Student: A phenylalanine stands out among tyrosines and charged residues on a helical face of our target, a cullin N-terminal domain-containing protein from Oryzinae. What suits this site?

Here is the target: MTTRSQIQPLPFRRMRMDAALAASSCQAVTDAIRDIYAQDMEKLNFEQLYRRVYEVVLNKHGELMYSEVATALMAEVEGLRTSLVAVADDGGGGGSFLRELLSKWRRHTEAVAAVRDMVMYMERTFVVTYRKVSVQELGVKLWRDGVVCSGDVMPRLVEAVRRERAAAEPGELMAGVAEMLTKLGDKVLSQVMDASSVDDYSSASLEKSVMDASSVDDYSSASLEKSVSEYQ

And the starting nanobody: QVQLVESGGGLVQAGGSLRLSCGASGTFDEIFIMGWYRQASGKQRELVASIFGRRSTNYADSVKGRFTISRDNAKNTVYLQMNSLKPEDTAVYYCKADALIGPEEYQYWGQGTQVTVSS

Co-folded model of the target and the binder:
Amino acid sequence: MTTRSQIQPLPFRRMRMDAALAASSCQAVTDAIRDIYAQDMEKLNFEQLYRRVYEVVLNKHGELMYSEVATALMAEVEGLRTSLVAVADDGGGGGSFLRELLSKWRRHTEAVAAVRDMVMYMERTFVVTYRKVSVQELGVKLWRDGVVCSGDVMPRLVEAVRRERAAAEPGELMAGVAEMLTKLGDKVLSQVMDASSVDDYSSASLEKSVMDASSVDDYSSASLEKSVSEYQ
Amino acid sequence: QVQLVESGGGLVQAGGSLRLSCGASGTFDEIFIMGWYRQASGKQRELVASIFGRRSTNYADSVKGRFTISRDNAKNTVYLQMNSLKPEDTAVYYCKADALIGPEEYQYWGQGTQVTVSS
């Protein structure tokens, strides 16, 4: 027989899952998230981690797992913000800050992809059923709101972009920044690009504003409303 | 339902190489845990290698450094590259898919392909 029936669910799982066992499994997953963000993934057994997530969610502890994963992602993003802010001002170019920002963005997106794979059973069942924010969407929200739009990053980002745009030849650094901001949303992209263009109110500035406005049903106060909506 | 079909087995001299392929048909999911098992005559079936997505692989100690599992999700195919083959690698090799995507765990097996390594 080349195909066989699924192994029966373990009898132990028909009893209420011990809260300590569920917490232990969540701890293994959050420890793995830390290792993923530390770029130390080779030691992780993603198969075993997936099986632990499967068991936790199957035994009705999906809310605990989701809450722990979300909290861990938030903590890792906060660590990335803190280390980004610690980057010294290089006095003139802004390129050091932008390189660090993009490096950390890539680390974050790769980490989120790995976390999504690890928790895919939760994503396809618990998250869908209870209409939770997916891990990928949470990753975007955390970076946008917790890093880029934070009070200690946004001013530095705007200044670094302004200096880089004033350079004789904008390079791949600006392309990377634009790509990141596009993934975070048109409003954040427009906010940064508009704020960083202050020294050039000529026909070129008007052309850019018109191009941005073609996507812009709410150049007015809508970004405030959208920010409040996304936190609910 | 998933059906698994292995190919690539055969007779090879010690030190040689073979590449096994396992094609999946029917409903297939990227999160299936895919693996290769082998069963020598008179012995229990044993894990050779397993792969979860592109994230992790596991190998039996006896094949580490010689065998490589890989996966092409676009083609729903799993490969086992077997190098430096030894007579003790002689066995029927089976492809397996573990489906942990619903309330019950399902396992799917291929029919097997014979690998014979002559000294």
């Amino acid at each position: 027989m080349t195909t066989r029936s699924q192994i029966q669910p373990l009898p132990f799982r028909r009893m209420r899952m011990d809260a300590a066992l569920a917490a232990s499994s969540c701890q293994a997953v959050t420890d793995a998230i830390r290792d993923i963000y530390a770029q130390d993934m080779e030691k992780l057994n993603f198969e075993q981690l997936y099986r632990r997530v499967y068991e936790v969610v199957l035994n009705k502890h999906g809310e605990l797992m989701y809450s722990e994963v979300a909290t861990a992602l938030m903590a890792e993003v906060e660590g990335l913000r803190t280390s980004l802010v610690a980057v010294a001002d290089d006095g003139g170019g802004g390129g050091s800050f932008l390189r660090e920002l993009l490096s950390k963005w890539r680390r974050h997106t790769e980490a989120v992809a790995a976390v999504r794979d690890m928790v895919m059973y939760m994503e396809r069942t618990f998250v869908v059923t209870y209409r939770k924010v997916s891990v990928q969407e949470l990753g975007v929200k955390l970076w946008r709101d917790g890093v880029v739009c934070s009070g200690d990053v946004m001013p530095r980002l705007v200044e670094a972009v302004r200096r880089e745009r004033a350079a004789a030849e904008p390079g791949e650094l600006m392309a990377g920044v634009a790509e990141m901001l596009t993934k975070l949303g048109d409003k954040v992209l427009s906010q940064v690009m508009d704020a960083s263009s202050v020294d050039d109110y000529s026909s070129a500035s008007l052309e850019k504003s018109v191009m941005d406005a073609s996507s812009v049903d709410d150049y007015s106060s809508a970004s405030l409303e959208k920010s409040v909506s996304e936190y609910q | 339902q998933v059906q698994l079909v292995e190919s690539g087995g055969g007779l090879v001299q010690a030190g040689g190489s073979l590449r096994l392929s396992c094609g999946a048909s029917g409903t297939f999911d990227e999160i299936f845990i895919m693996g290769w098992y082998r069963q020598a005559s008179g012995k229990q079936r044993e894990l050779v290698a397993s792969i979860f997505g592109r994230r992790s692989t596991n190998y039996a100690d006896s094949v580490k450094g010689r065998f490589t599992i890989s996966r092409d999700n676009a083609k729903n195919t799993v490969y086992l590259q077997m190098n430096s083959l030894k007579p003790e690698d002689t066995a029927v090799y089976y492809c397996k898919a573990d489906a942990l995507i619903g309330p019950e765990e399902y396992q799917y097996w291929g029919q097997g392909t014979q690998v014979t390594v002559s000294s």

Tutor: All structures and effects on binding here come from computation, not experiment. Numbering is sequential along each chain, without an antibody scheme, and each variant builds on the best design so far.

Student: Take L100I+Y108R in CDR3. Binder Leu100 lies against target Arg51 and Tyr54, with a backbone hydrogen bond to Tyr50. Binder Tyr108 has no steady partner.

Tutor: Predicted affinity decreases. The binder shifts, and its Ile100 meets target Arg124 instead. Branching near the backbone may fit poorly, though either replacement could be responsible.

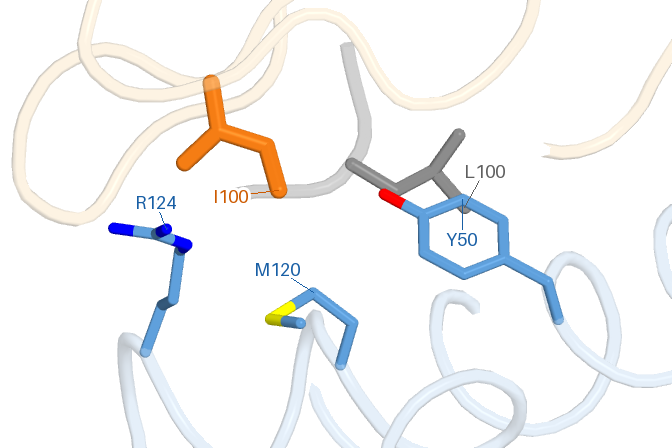
L100I near target Tyr50, Met120 and Arg124, with the old binder overlaid on the new pose, old side chain gray, new orange and target blue. In every panel, a dashed line is a polar contact in that particular model; only those that persist from model to model count as bonds in the text.

Student: What about R55F+E105W? Binder Arg55, in CDR2, touches target Phe46 and Ala114 and forms a salt bridge with Asp117. Binder Glu105, in CDR3, pairs with target Arg51.

Tutor: Predicted affinity decreases sharply, and no reliable pose emerges. Neither aromatic ring can form a salt bridge, a likely cost.

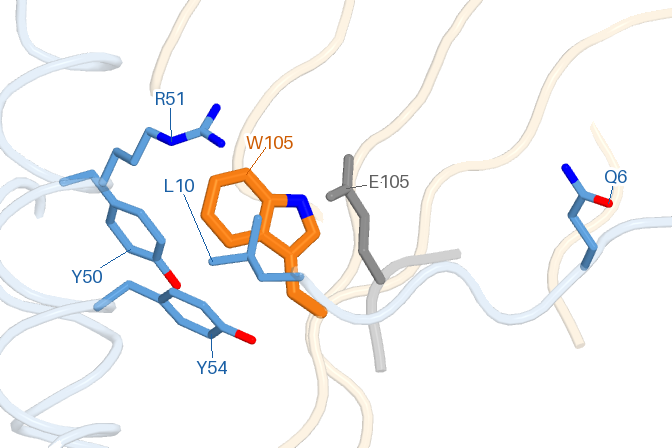
E105W with target Tyr50, Arg51 and Tyr54.

Student: L100N+Y106K changes the leucine beside target Arg51 and Tyr54, plus a CDR3 tyrosine without lasting contacts.

Tutor: There is a large decrease in predicted affinity, and the binder's placement is uncertain. Polar asparagine may cover that surface poorly, but its effect isn't isolated.

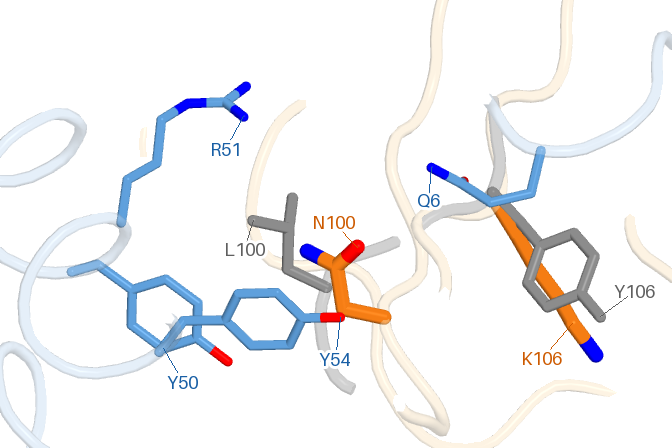
L100N+Y106K overlaid on the earlier pose, near target Tyr50, Arg51 and Tyr54.

Student: And F52M+S56N in CDR2? Binder Phe52 nestles among target Phe46, Glu47, Tyr50 and Asp117. Binder Ser56 touches target Phe46 and hydrogen-bonds to its backbone.

Tutor: Predicted affinity decreases greatly. With no trustworthy pose, I can only suggest that flexible methionine substitutes poorly for a flat ring, or that asparagine spoils serine's hydrogen bond.

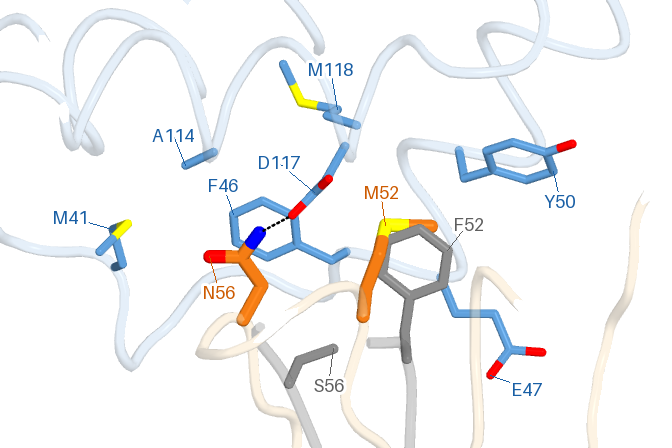
F52M+S56N with target Phe46, Glu47, Tyr50 and Asp117.

Student: How does R55Y fare, replacing the arginine paired with target Asp117?

Tutor: It decreases predicted affinity. Tyrosine keeps the same neighbors and hydrogen-bonds to Asp117, but the pose shifts and CDR1 loses its salt bridge to target Arg124. A neutral hydroxyl probably cannot stand in for the charge.

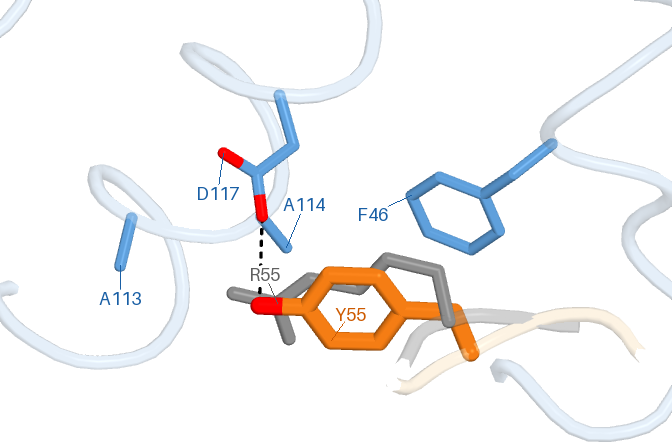
R55Y with target Phe46, Ala114 and Asp117.

Student: D29E+E105Y alters that CDR1 partner of target Arg124 and the CDR3 partner of target Arg51.

Tutor: Predicted affinity decreases. Binder Glu29 keeps its salt bridge, while Tyr105 hydrogen-bonds to target Arg51 and the Leu10 backbone. In the shifted pose, binder Ile31 leaves target Tyr50 and Met120 and binder Phe32 moves in. The new contacts may not repay the lost charge pair.

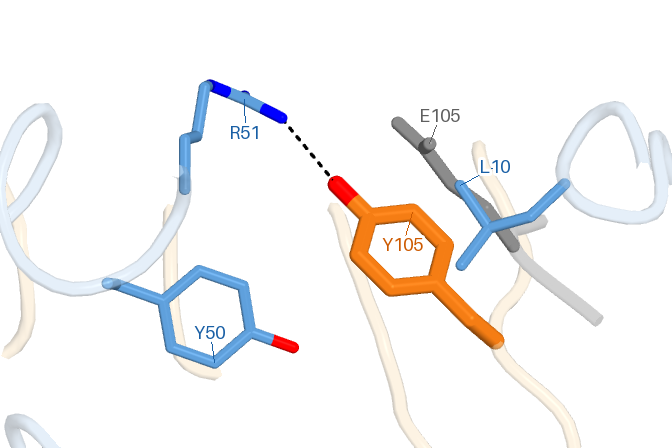
E105Y near target Leu10, Tyr50 and Arg51, with the old binder overlaid on the new pose.

Student: What happens with G102E? Binder Gly102, in CDR3, makes a backbone hydrogen bond to target Tyr54.

Tutor: Predicted affinity decreases steeply. The glutamate only grazes target Arg124, and CDR1 loses contacts as the binder shifts. The loop may need glycine's small size or flexibility.

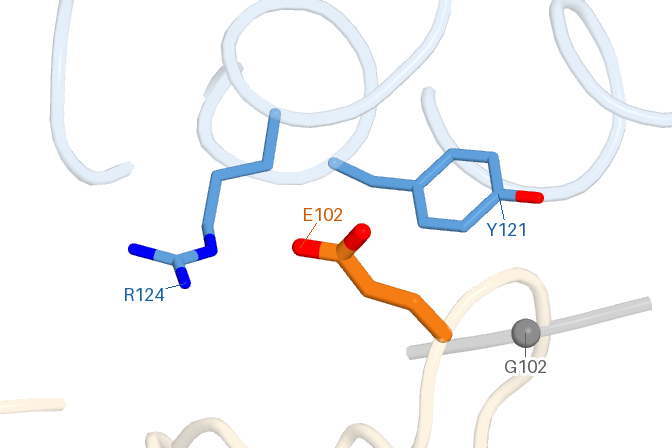
G102E with target Tyr121 and Arg124.

Student: And L100F, at the leucine lying against target Arg51 and Tyr54?

Tutor: Predicted affinity increases, so this supplants the start as the best design so far. Binder Phe100 contacts target Tyr50, Tyr54 and Tyr121, suggesting that a broad ring suits this aromatic cluster. Binder Gln107 and Trp109 also gain backbone hydrogen bonds to target Gln8 and Gln6, though CDR1 loses some packing.

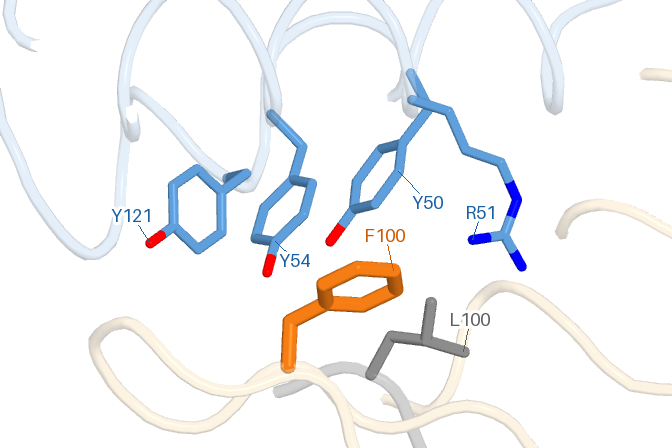
L100F with target Tyr50, Arg51, Tyr54 and Tyr121.

Student: With L100F carried forward, what does R55Y do? The arginine still touches target Phe46 and Ala114 and pairs with Asp117.

Tutor: Here the decrease in predicted affinity is large. Tyrosine merely brushes target Asp117, again suggesting that the salt bridge matters.

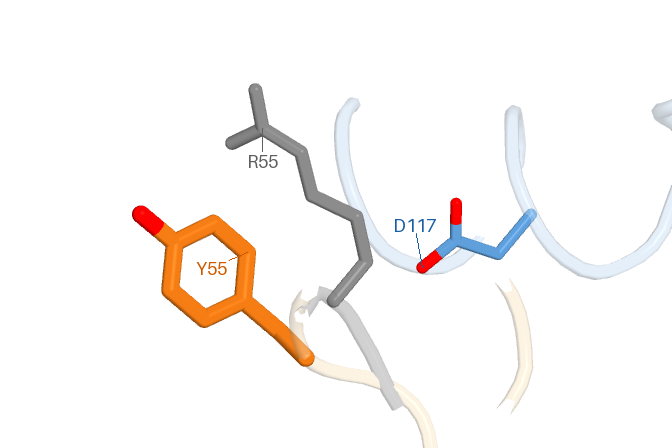
R55Y near target Asp117, with the old binder overlaid on the new pose.

Student: R55Y+Q107P changes that same arginine and the CDR3 glutamine whose backbone bonds to target Gln8.

Tutor: Predicted affinity decreases heavily, with no dependable pose. Proline lacks a backbone amide hydrogen, so a hydrogen bond may be lost along with the salt bridge.

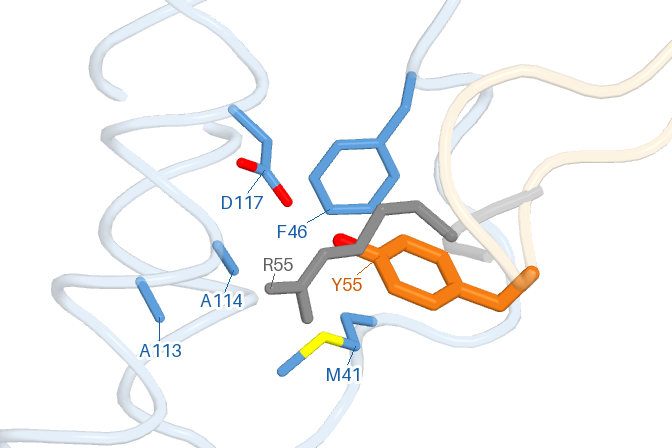
R55Y overlaid on the earlier pose, near target Phe46, Ala114 and Asp117.

Student: How about F52R+Q107R, replacing the ring amid target Phe46, Glu47, Tyr50 and Asp117, and the partner of target Gln8?

Tutor: The pair greatly decreases predicted affinity. The binder docks differently, its Arg52 pairing with target Glu47 and its Arg107 meeting target Ser5 and Ile7. Losing the ring may undo the original fit, though the effects aren't separated.

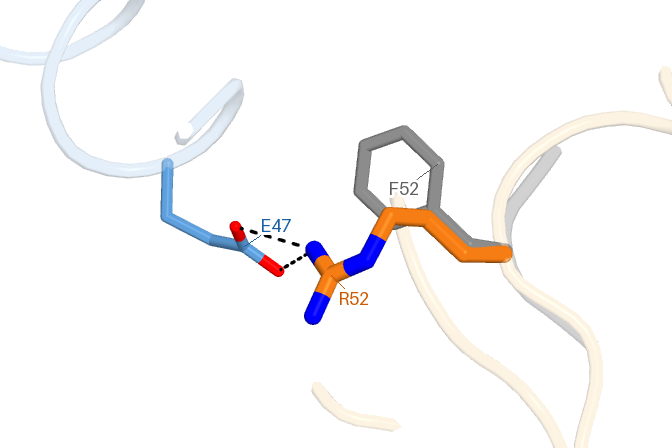
F52R near target Glu47, with the old binder overlaid on the new pose.

Student: And Q107P alone, at the backbone contact with target Gln8?

Tutor: Predicted affinity decreases. Proline finds no steady partner, and the shifted binder loses contacts with target Ser5 and Ile7. It probably disrupts backbone pairing with the target's N-terminal segment.

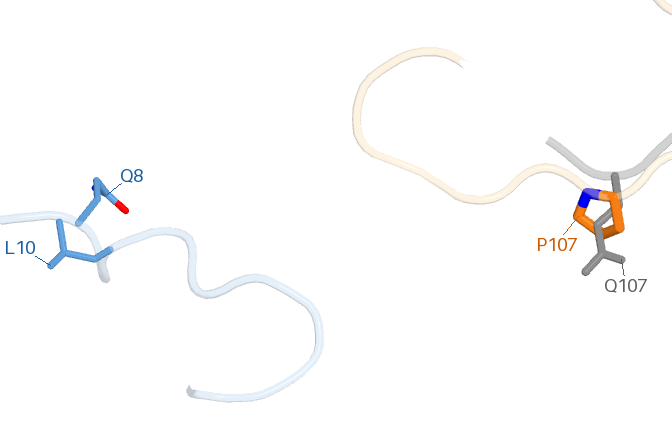
Q107P with target Gln8 and Leu10.

Student: G53K+N58K changes two CDR2 residues that make no consistent target contact.

Tutor: Predicted affinity increases, and both join L100F in the best design so far. Binder Lys53 forms a salt bridge with target Asp117 and rests on Met120, despite the like charge of nearby Arg116. Binder Lys58 pairs with target Glu47, which loses its hydrogen bond to binder Ser50. CDR1 gains packing too. Matching the target's acids plausibly helps, but neither lysine can take sole credit.

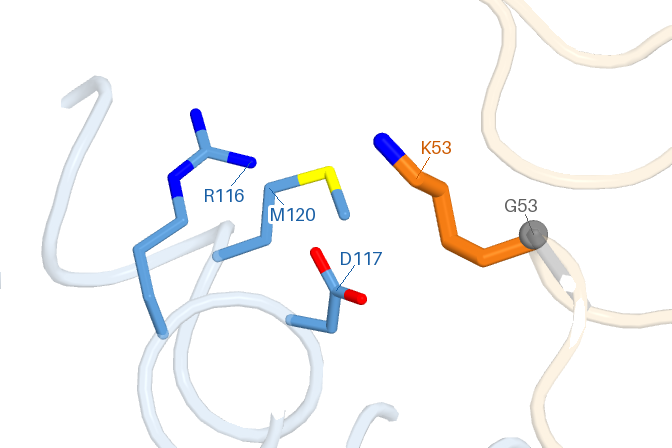
G53K with target Arg116, Asp117 and Met120.

Student: What of E30D in CDR1? Binder Glu30 now forms salt bridges with target Arg116 and Arg124 and lies on Met120, close to acidic Asp117.

Tutor: It decreases predicted affinity. Aspartate scarcely reaches target Met120 and Arg124, and binder Lys58 loses its salt bridge. The charge is unchanged, so length seems to matter.

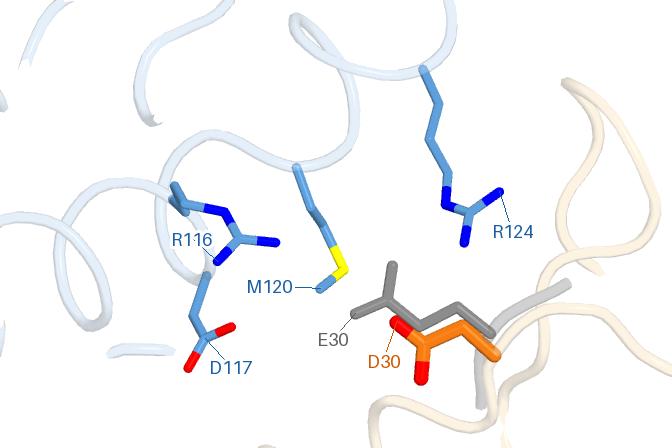
E30D with target Arg116, Asp117, Met120 and Arg124.

Student: Consider D29R+F52L. Binder Asp29 now only skims target Arg124, while binder Phe52 retains its neighbors, including target Phe46 and Tyr50.

Tutor: A steep decrease in predicted affinity follows, without a credible pose. Leucine may underfill the ring's space, or the new arginine may repel target Arg124.

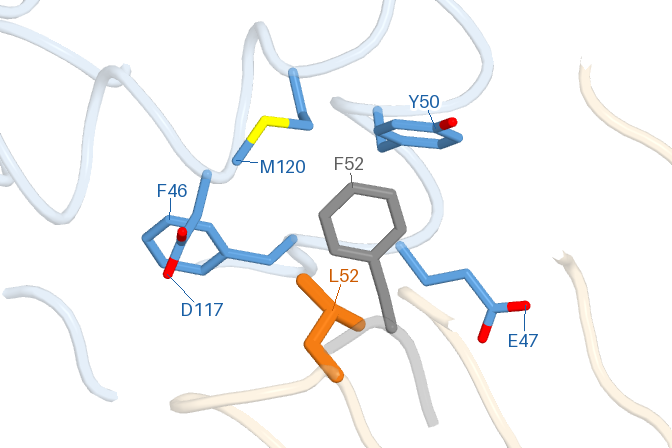
F52L with target Phe46, Glu47, Tyr50 and Asp117.

Student: K53W replaces the lysine that pairs with target Asp117 and touches Met120.

Tutor: Predicted affinity decreases sharply. Tryptophan touches both but makes no salt bridge, suggesting that charge on a slender chain serves better than bulk.

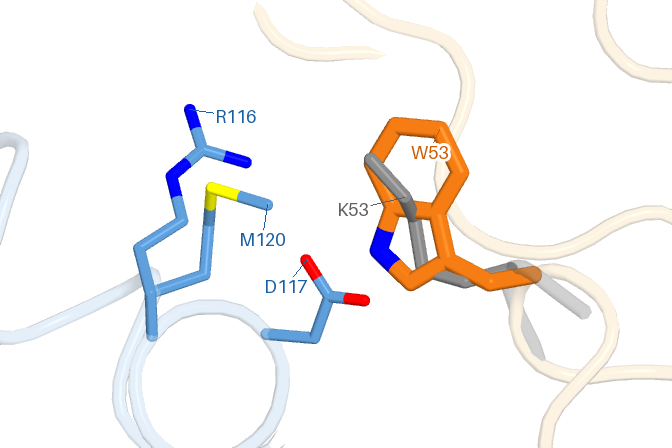
K53W with target Arg116, Asp117 and Met120.

Student: And F100L+P103I? Binder Phe100 now contacts target Tyr50, Met120, Tyr121 and Arg124, while binder Pro103 just brushes target Thr125.

Tutor: Predicted affinity is essentially unchanged, so neither replacement is kept. In a shifted pose, binder Leu100 retains those neighbors except target Tyr50. Binder Ile103 rests on target Thr125 and makes a backbone hydrogen bond to Tyr121, perhaps offsetting the lost ring.

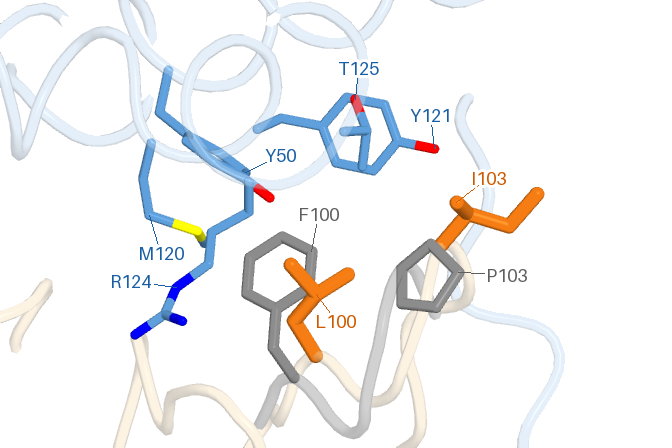
F100L+P103I with target Tyr50, Met120, Tyr121, Arg124 and Thr125.

Student: Which design is best overall?

Tutor: G53K+N58K+L100F, with predicted affinity greatly increased over the start and a confidently modelled interface: QVQLVESGGGLVQAGGSLRLSCGASGTFDEIFIMGWYRQASGKQRELVASIFKRRSTKYADSVKGRFTISRDNAKNTVYLQMNSLKPEDTAVYYCKADAFIGPEEYQYWGQGTQVTVSS

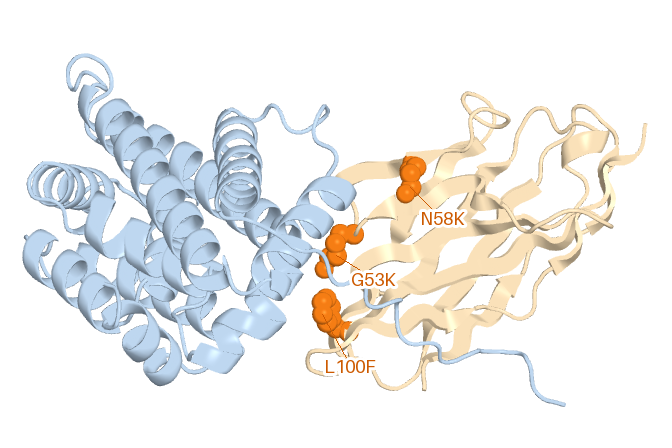
The final complex, with the target pale blue, the binder pale orange and side chains differing from the start as orange spheres.

Student: So what does this target want from a binder?

Tutor: The predictions favor an aromatic core surrounded by matched charges. Binder Phe32, Phe52 and Phe100 together cover target Phe46, Tyr50, Met120 and Tyr121. Positive side chains at binder positions 53 and 55 meet target Asp117, and one at 58 meets target Glu47. Acids at binder positions 98 and 105 pair with target Arg51, while position 30 appears to need glutamate's reach to target Arg116 and Arg124.

They disfavor aromatics at binder positions 53 and 55, shortening Glu30, glutamate in place of Gly102, and proline at 107. Every variant lacking binder Phe52 or Glu105 also loses predicted affinity, though always alongside another replacement, so keeping them is prudent while their separate contributions remain uncertain.